# Reading a Helical Minibinder Against a GNAT Acetyltransferase

The target is a GNAT family N-acetyltransferase from Actinomycetes; the sequence may be a single domain of it. Enzymes of this family transfer an acetyl group from acetyl-coenzyme A to a substrate. The binder is a 64-residue minibinder.

Target sequence: MNAHARDARPPAGSLVLRPWQPGDLGVLLDAYRDPAVQAGSRAPVADEEAAARWLRAQEEGRATGLRHSFAVVDTELGPGPVGNVALSFPEPGAPSAEVGYWTVAPARGRGIAPRALEALSAWASETFADAGLVRLELLHQVDNAASCRVAEKAGYPLTGVLPPAPPWPREGHLHTRGLRGRVREVPPDRP

Starting binder sequence: MYKFLEQFKTLEEFEEYAKEWWKEKQAETKATLPEEEHEEAFEKYKTLLKRMARYTKDHLLGLW

The two are predicted to dock like this:
Amino acid sequence: MNAHARDARPPAGSLVLRPWQPGDLGVLLDAYRDPAVQAGSRAPVADEEAAARWLRAQEEGRATGLRHSFAVVDTELGPGPVGNVALSFPEPGAPSAEVGYWTVAPARGRGIAPRALEALSAWASETFADAGLVRLELLHQVDNAASCRVAEKAGYPLTGVLPPAPPWPREGHLHTRGLRGRVREVPPDRP
Amino acid sequence: MYKFLEQFKTLEEFEEYAKEWWKEKQAETKATLPEEEHEEAFEKYKTLLKRMARYTKDHLLGLW
């Protein structure tokens, strides 16, 4: 990109969120060899067929509007994905959606996960506010301190502790973020 | 994480598991909590079942 194509403002940063592409299959497979990535996932990606299936599922989710996943690219680290962030609606028109993320080991400890979640949150606010989306939720098992810190840094304060239930043998944390900036609604005026 | 989810090959199999889990939690609640606490406990378990169903759907579809 030519420097003359920008106005005088500095660049926004090195982090790019883009849809996953079929060409990312190898990177996806490599990422899923890491137990930390596996632990944050609900589906295994153990071979090429599973990776292709995963990629098709993200395309289908975007086509239905119910799931929006993004490859996280840090241009300072290279052109390939170093993580994933995703937003999932339980049903069309829901007032809340769940978010999730993972990063590969070389990308950890660099602030990438909270920055990617913040970018996803801003995108969701711009994209779905007129469709009634008002709250984002991030859930993790209580012993996952890294996810707890990432959630807090991304503006998702802890708002609930849930009892153990499968698939989780321990309690869970619920972190929530409001999209319109208010924690509490102002009561409507009464005549 | 996957070991629990891998036991279900279809959503129908999960639904059968969920019915038995729910019966078990209702019986446990009635045996261990005062009656005035039952409705709150039941609502918590219903919320957990919805989460389990979501995770099972994600697993079967290859999502997340």

Every structure and every outcome below was computed; nothing was measured, and whether any of these designs really binds is unknown.

## The site at the start

Three features of the target's surface shaped the starting interface. The first was a helical region with the loop that follows it, where the target's R42 offered a positive charge beside A43 and P44. The second was a loop running from P163 to W168, rich in proline and closed by a tryptophan. The third was a strand region carrying the acidic E98 and the hydrophobic L139.

The binder met these mostly with helix 3. Its R54 formed a salt bridge with the target's E98, its D58 formed one with R42, and its Y55 lay against R42, P167 and W168. The binder's R51 rested on L139 and W168, and its L48 on P163 and A165. From helix 1, Y2 reached the R42 region and F4 touched P166 and P167.

In each trial, a substitution was made in the best design so far, here called the incumbent, and the result was compared with it.

## Helix 1 at the proline loop

Trial 1 was F4A, in helix 1. Relative to the incumbent, F4A was predicted to bind about the same, so the starting design remained the incumbent. F4 had packed against the target's P166 and P167; the much smaller A4 kept only P167. Nearby, the binder's L5 came to rest on P167 and its Y17 on P166, which may have made up for the lost ring. The binder's Y2 also gave up its hydrogen bond to the backbone of Q38, while R51 gained a salt bridge with E137.

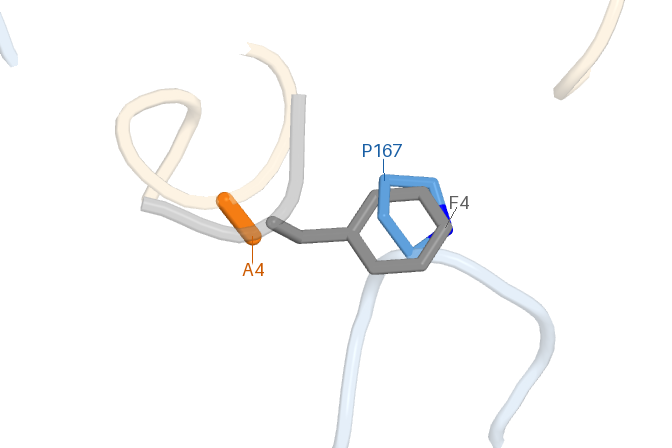
Close-up of F4A with the old binder laid onto the new pose, showing the target's P167; the old side chain is gray, the new one orange and the target's residues blue. These views use one predicted model apiece and draw its polar contacts as dashes; some don't hold up in repeat predictions, and the text doesn't count them.

## The end of helix 3

Trial 2 was G62F, near the end of helix 3. The binder with G62F was predicted to be a much stronger hit than the incumbent, and it became the new incumbent. Glycine has no side chain, and G62 had only grazed the target's A43, W54, A57 and Q58. F62 packed against A57, probably because its large hydrophobic ring filled space that glycine left empty. The whole pose shifted too, so other contacts changed: the binder's K44 gained a hydrogen bond to the backbone of V161 and lay along L162, and L5 moved onto R42. In exchange, Y2 lost its contacts with Q38 and Y55 lost P167.

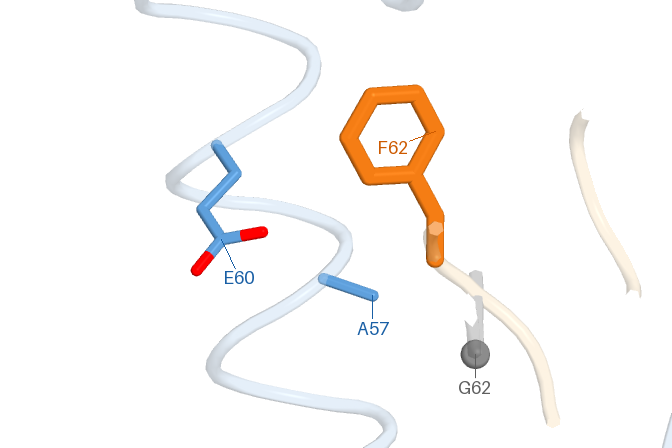
Close-up of G62F with the old binder laid onto the new pose, showing the target's A57 and E60.

## Helix 1 at R42 to P44

Trial 3 was Y2L, at the start of helix 1. With the incumbent as the baseline, Y2L was predicted to keep affinity for the target where it was, and the incumbent stayed. Y2 had packed on the target's R42, A43 and P44, and L2 packed on the same three residues. The tyrosine's ring and hydroxyl were probably not essential here. The one loss elsewhere was the contact of the binder's M52 with A165.

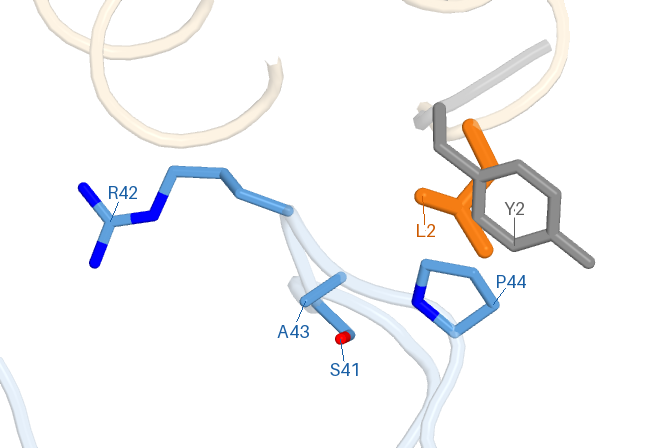
Close-up of Y2L, showing the target's S41, R42, A43 and P44.

## The middle of helix 3

Trial 4 was R51L, midway along helix 3. The predictions placed R51L below the incumbent, which was kept. In the incumbent, R51 packed on the target's E98, L139 and W168 and formed a salt bridge with E98. L51 still covered L139 and W168 but had no charge to offer E98, and that missing pairing is the likely reason for the drop. The binder's L5 also left R42, M52 left A165, and H59 lost its hydrogen bond to the backbone of R42.

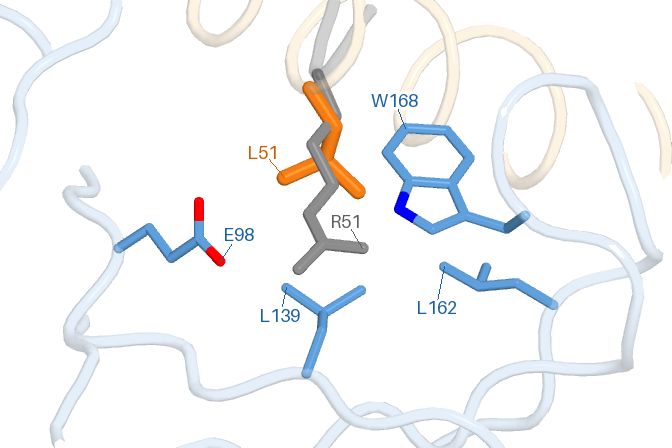
Close-up of R51L, showing the target's E98, L139, L162 and W168.

Trial 5 was M52K, one residue further along the helix. The predicted call on M52K was no difference, and the incumbent stayed. M52 had packed on the target's A165, P166 and W168. K52 kept W168 and made a side-chain hydrogen bond to the backbone of P166, which may have balanced the lost packing. Nearby, the binder's K50 gained a salt bridge with E137 and a hydrogen bond to S96, though it also sat near the like-charged R135. The binder's L48 no longer touched A165.

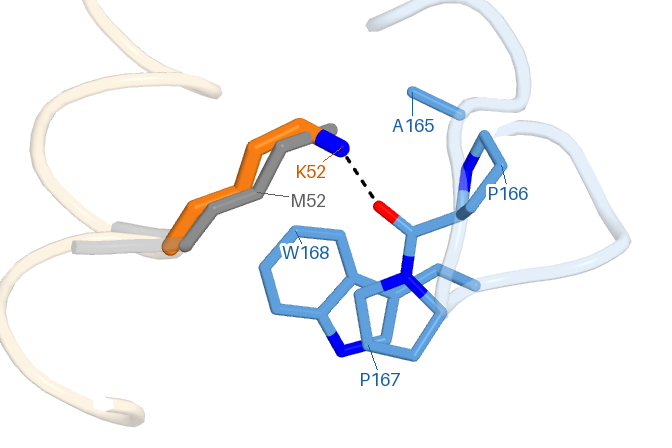
Close-up of M52K, showing the target's A165, P166, P167 and W168.

Trial 6 was Y55W, also in helix 3. Relative to the incumbent, predicted binding persisted unchanged with Y55W, and the incumbent was retained. Y55 had packed on the target's R42 and W168 and formed a hydrogen bond with E98. W55 did all of that and added P167. One aromatic side chain able to form hydrogen bonds had replaced another, which probably explains the even result. Around it, the binder's R54 gained F89 and D58 gained R67, while M52 lost A165.

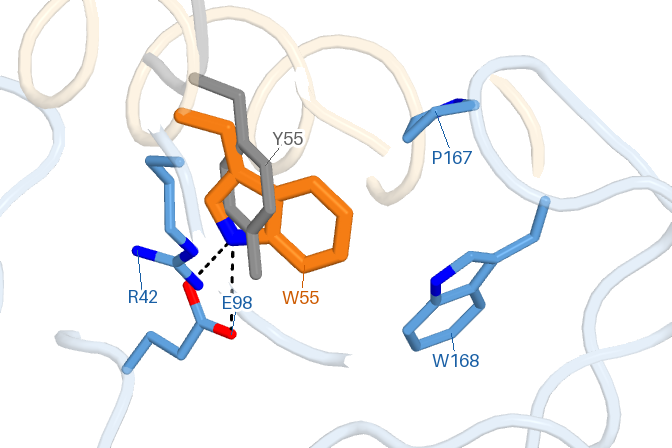
Close-up of Y55W, showing the target's R42, E98, P167 and W168.

## Around the loops: positions 2, 52 and 17

Trial 7 was Y2T, back at the start of helix 1. Relative to the incumbent, Y2T was predicted to bind about the same, and the incumbent stayed. Y2 had packed on the target's R42, A43 and P44, whereas the small, polar T2 only brushed R42 and P44. The binder's L5 also lost R42, and H59 lost its hydrogen bond to the backbone of R42. Taken with Y2L, this suggests that the side chain at position 2 contributes little to predicted binding.

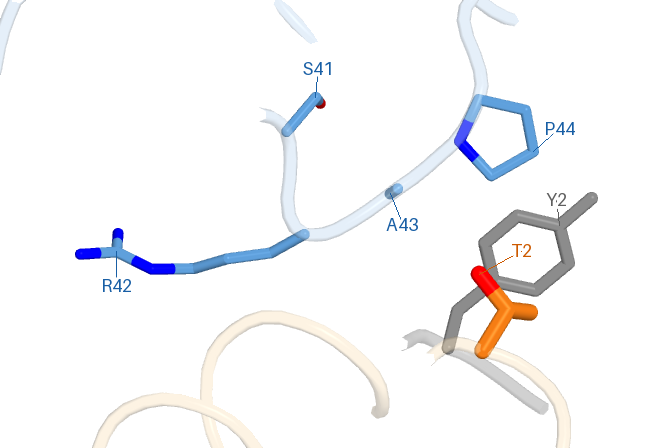
Close-up of Y2T, showing the target's S41, R42, A43 and P44.

Trial 8 was M52Q, in helix 3 opposite the proline loop. The binder with M52Q was predicted to be a hit comparable to the incumbent, which stayed in place. Q52 behaved much as K52 had: it gave up the packing on the target's A165 and P166, kept W168, and made a side-chain hydrogen bond to the backbone of P166. That bond again offers a plausible trade for the lost hydrophobic contact, with or without a charge on the side chain.

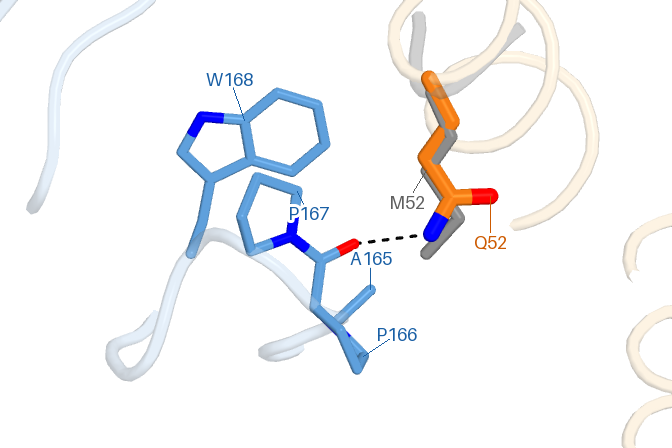
Close-up of M52Q, showing the target's A165, P166, P167 and W168.

Trial 9 was Y17Q, in helix 2. With the incumbent as the baseline, Y17Q was predicted to lower affinity for the target, and it was dropped. Y17 had only skimmed the target's P166, and Q17 made no lasting contact at all. The binder's L48 and M52 both lost A165, although M52 gained P167 and Y2 gained a backbone-to-backbone hydrogen bond with S41. Such small changes do not clearly account for the result.

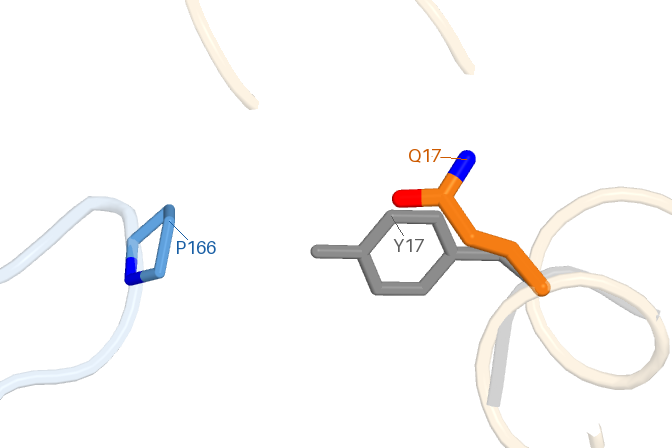
Close-up of Y17Q, showing the target's P166.

## Helix 3 from residue 45 to residue 61

Trial 10 was R51M. The predictions placed R51M below the incumbent, which was kept. M51 packed on the target's E98, L139 and W168, as R51 had, and reached E137 as well. What it could not do was form the salt bridge with E98. Losing the positive charge probably cost more than the extra contact returned, even with the binder's K50 now paired with E137.

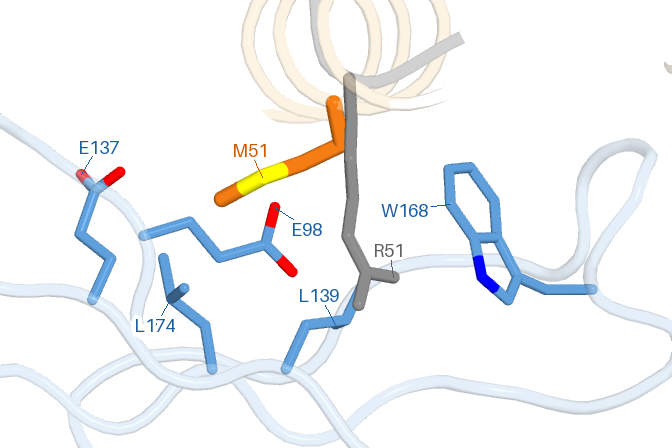
Close-up of R51M, showing the target's E98, E137, L139, W168 and L174.

Trial 11 was Y45E, in the earlier part of helix 3. The predicted call on Y45E was much worse, and the incumbent stayed. Y45 had packed on the target's P163. The model gave no reliable placement for E45, so its new contacts cannot be read. A plausible reason for the drop is that a charged, non-aromatic side chain is a poor replacement for a ring resting on proline.

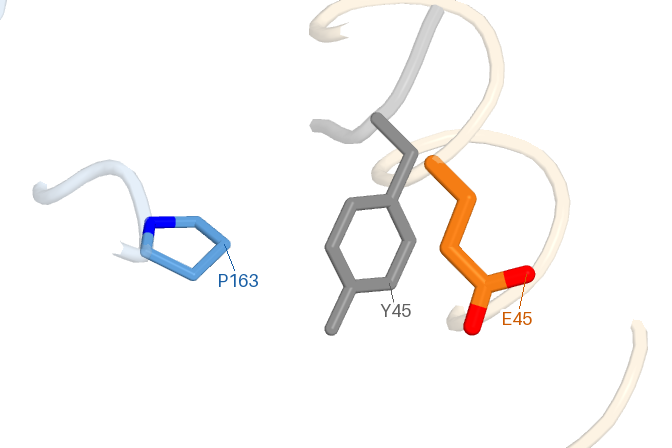
Close-up of Y45E, showing the target's P163.

Trial 12 was L61Y, near the end of helix 3. Relative to the incumbent, predicted binding persisted unchanged with L61Y, and the incumbent was retained. L61 had barely met the target's E60, and Y61 held no stable contact. With so little contact to lose at this position, an even result is unsurprising. Elsewhere, the binder's M1 came to rest on R42.

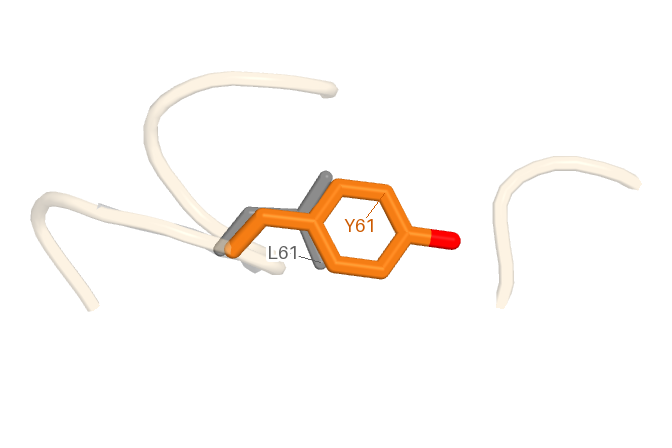
Close-up of L61Y, with no target residue close enough to be drawn.

Trial 13 was R51N. Relative to the incumbent, R51N was predicted to bind worse, and it was not kept. The shorter, uncharged N51 held on to the target's L139 but lost W168 and both the packing and the salt bridge with E98. The absent charge again fits the drop. The binder's L5, M52 and H59 each lost a contact too, with R42, W168 and the backbone of R42 respectively, while K50 gained a salt bridge with E137.

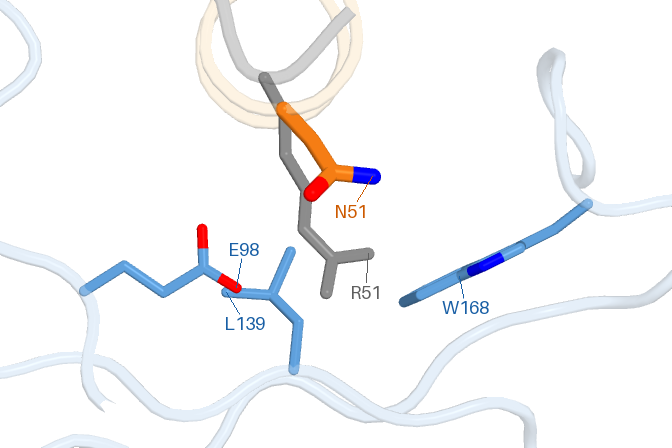
Close-up of R51N, showing the target's E98, L139 and W168.

Trial 14 was R51H. The binder with R51H was predicted to be a weaker hit than the incumbent, which remained. H51 packed on the target's L139 and W168 and even formed a hydrogen bond with E98. Histidine is mostly neutral near physiological pH, however, so this bond was probably a weaker substitute for arginine's salt bridge. The binder's L5 lost its packing on R42, and H59 its hydrogen bond to the backbone there.

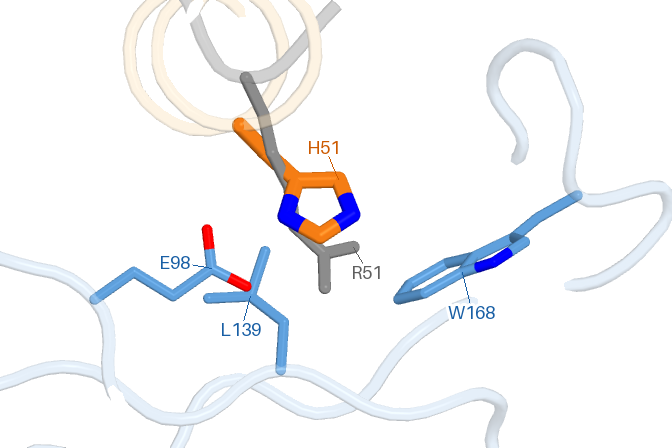
Close-up of R51H, showing the target's E98, L139 and W168.

## Helix 3 opposite S88 to E98

Trial 15 was K57R. With the incumbent as the baseline, K57R was predicted to raise affinity for the target, and it became the new incumbent. K57 had scarcely touched the target's P90. R57 packed on L66 and made side-chain hydrogen bonds to S88 and to the backbone of F89. Both lysine and arginine are positively charged, so the gain probably came from arginine's greater capacity for several hydrogen bonds at once. The binder's R54 also gained F89, and L61 gained E60.

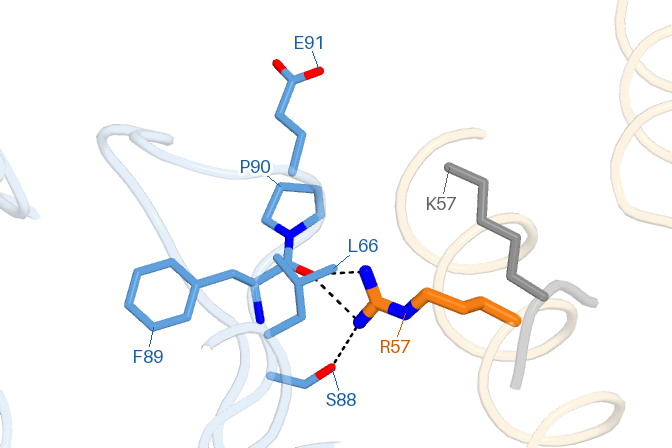
Close-up of K57R, showing the target's L66, S88, F89, P90 and E91.

Trial 16 was R51I, made in the design that now carried R57. The predictions placed R51I far below the incumbent, which was kept. In this incumbent, R51 packed on the target's E98, L139 and W168, formed the salt bridge with E98, and added a hydrogen bond to the backbone of L139. I51 kept only the packing on L139 and W168, so the loss of charge and hydrogen bonding likely hurt. The binder's R54 also lost F89, and W64 lost its backbone hydrogen bond to R56. Why the drop was larger than for the other substitutions at position 51 is not clear from the contacts.

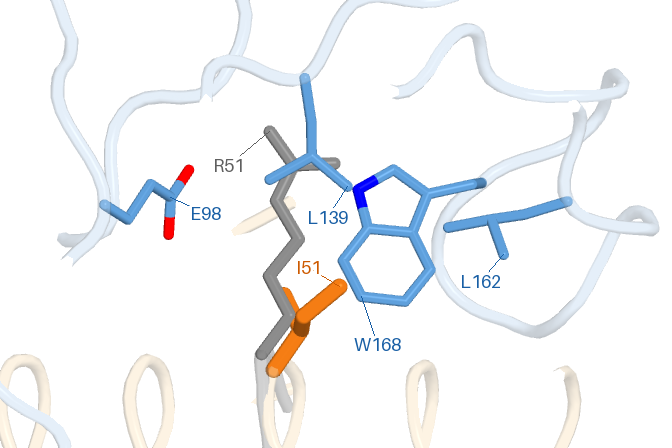
Close-up of R51I, showing the target's E98, L139, L162 and W168.

## The resulting design

The best design overall was the starting binder with G62F/K57R, predicted to bind far better than the start.

Final binder sequence: MYKFLEQFKTLEEFEEYAKEWWKEKQAETKATLPEEEHEEAFEKYKTLLKRMARYTRDHLLFLW

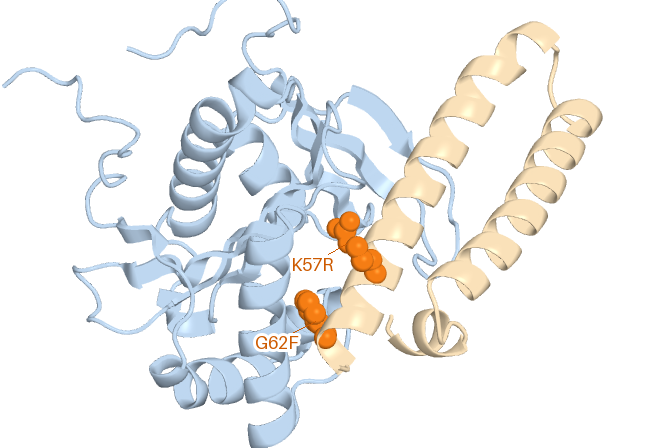
The whole final complex, with the target pale blue, the binder pale orange and the side chains that differ from the start shown as orange spheres.

## What this target wants from a binder

The predictions favor a binder that lays one long helix across the site, with a different kind of side chain for each part of the surface. Position 51 gave the most consistent lesson. Leucine, methionine, asparagine, histidine and isoleucine were all predicted to be worse than arginine there. Packing on the target's L139 and W168 was not enough, and neither was histidine's hydrogen bond to E98; a long, positively charged side chain facing E98 is favored.

Position 62 favors phenylalanine's large ring over glycine against the target's helical surface around A57, although the pose shift means that the ring's own contacts may not be the whole story. Position 57 favors arginine over lysine, with hydrogen bonds to S88 and the backbone of F89 as the likely reason. Position 45 favors tyrosine on P163, and the acidic replacement, the only one tried there, is one to avoid. At position 55, tyrosine and tryptophan were predicted to serve equally well.

Other positions look forgiving in the predictions. Position 2 accepted leucine and threonine, position 52 accepted lysine and glutamine, position 4 accepted alanine, and position 61 accepted tyrosine. These are reasonable places to change a residue for other purposes. Position 17 deserves more caution, since glutamine was predicted to be worse there for reasons the contacts do not show.

The final model also pairs the binder's R54 with E98, and its D58 with R42 and R67. Neither position was varied, so their importance is a reasonable expectation from matched charges, not something these trials tested.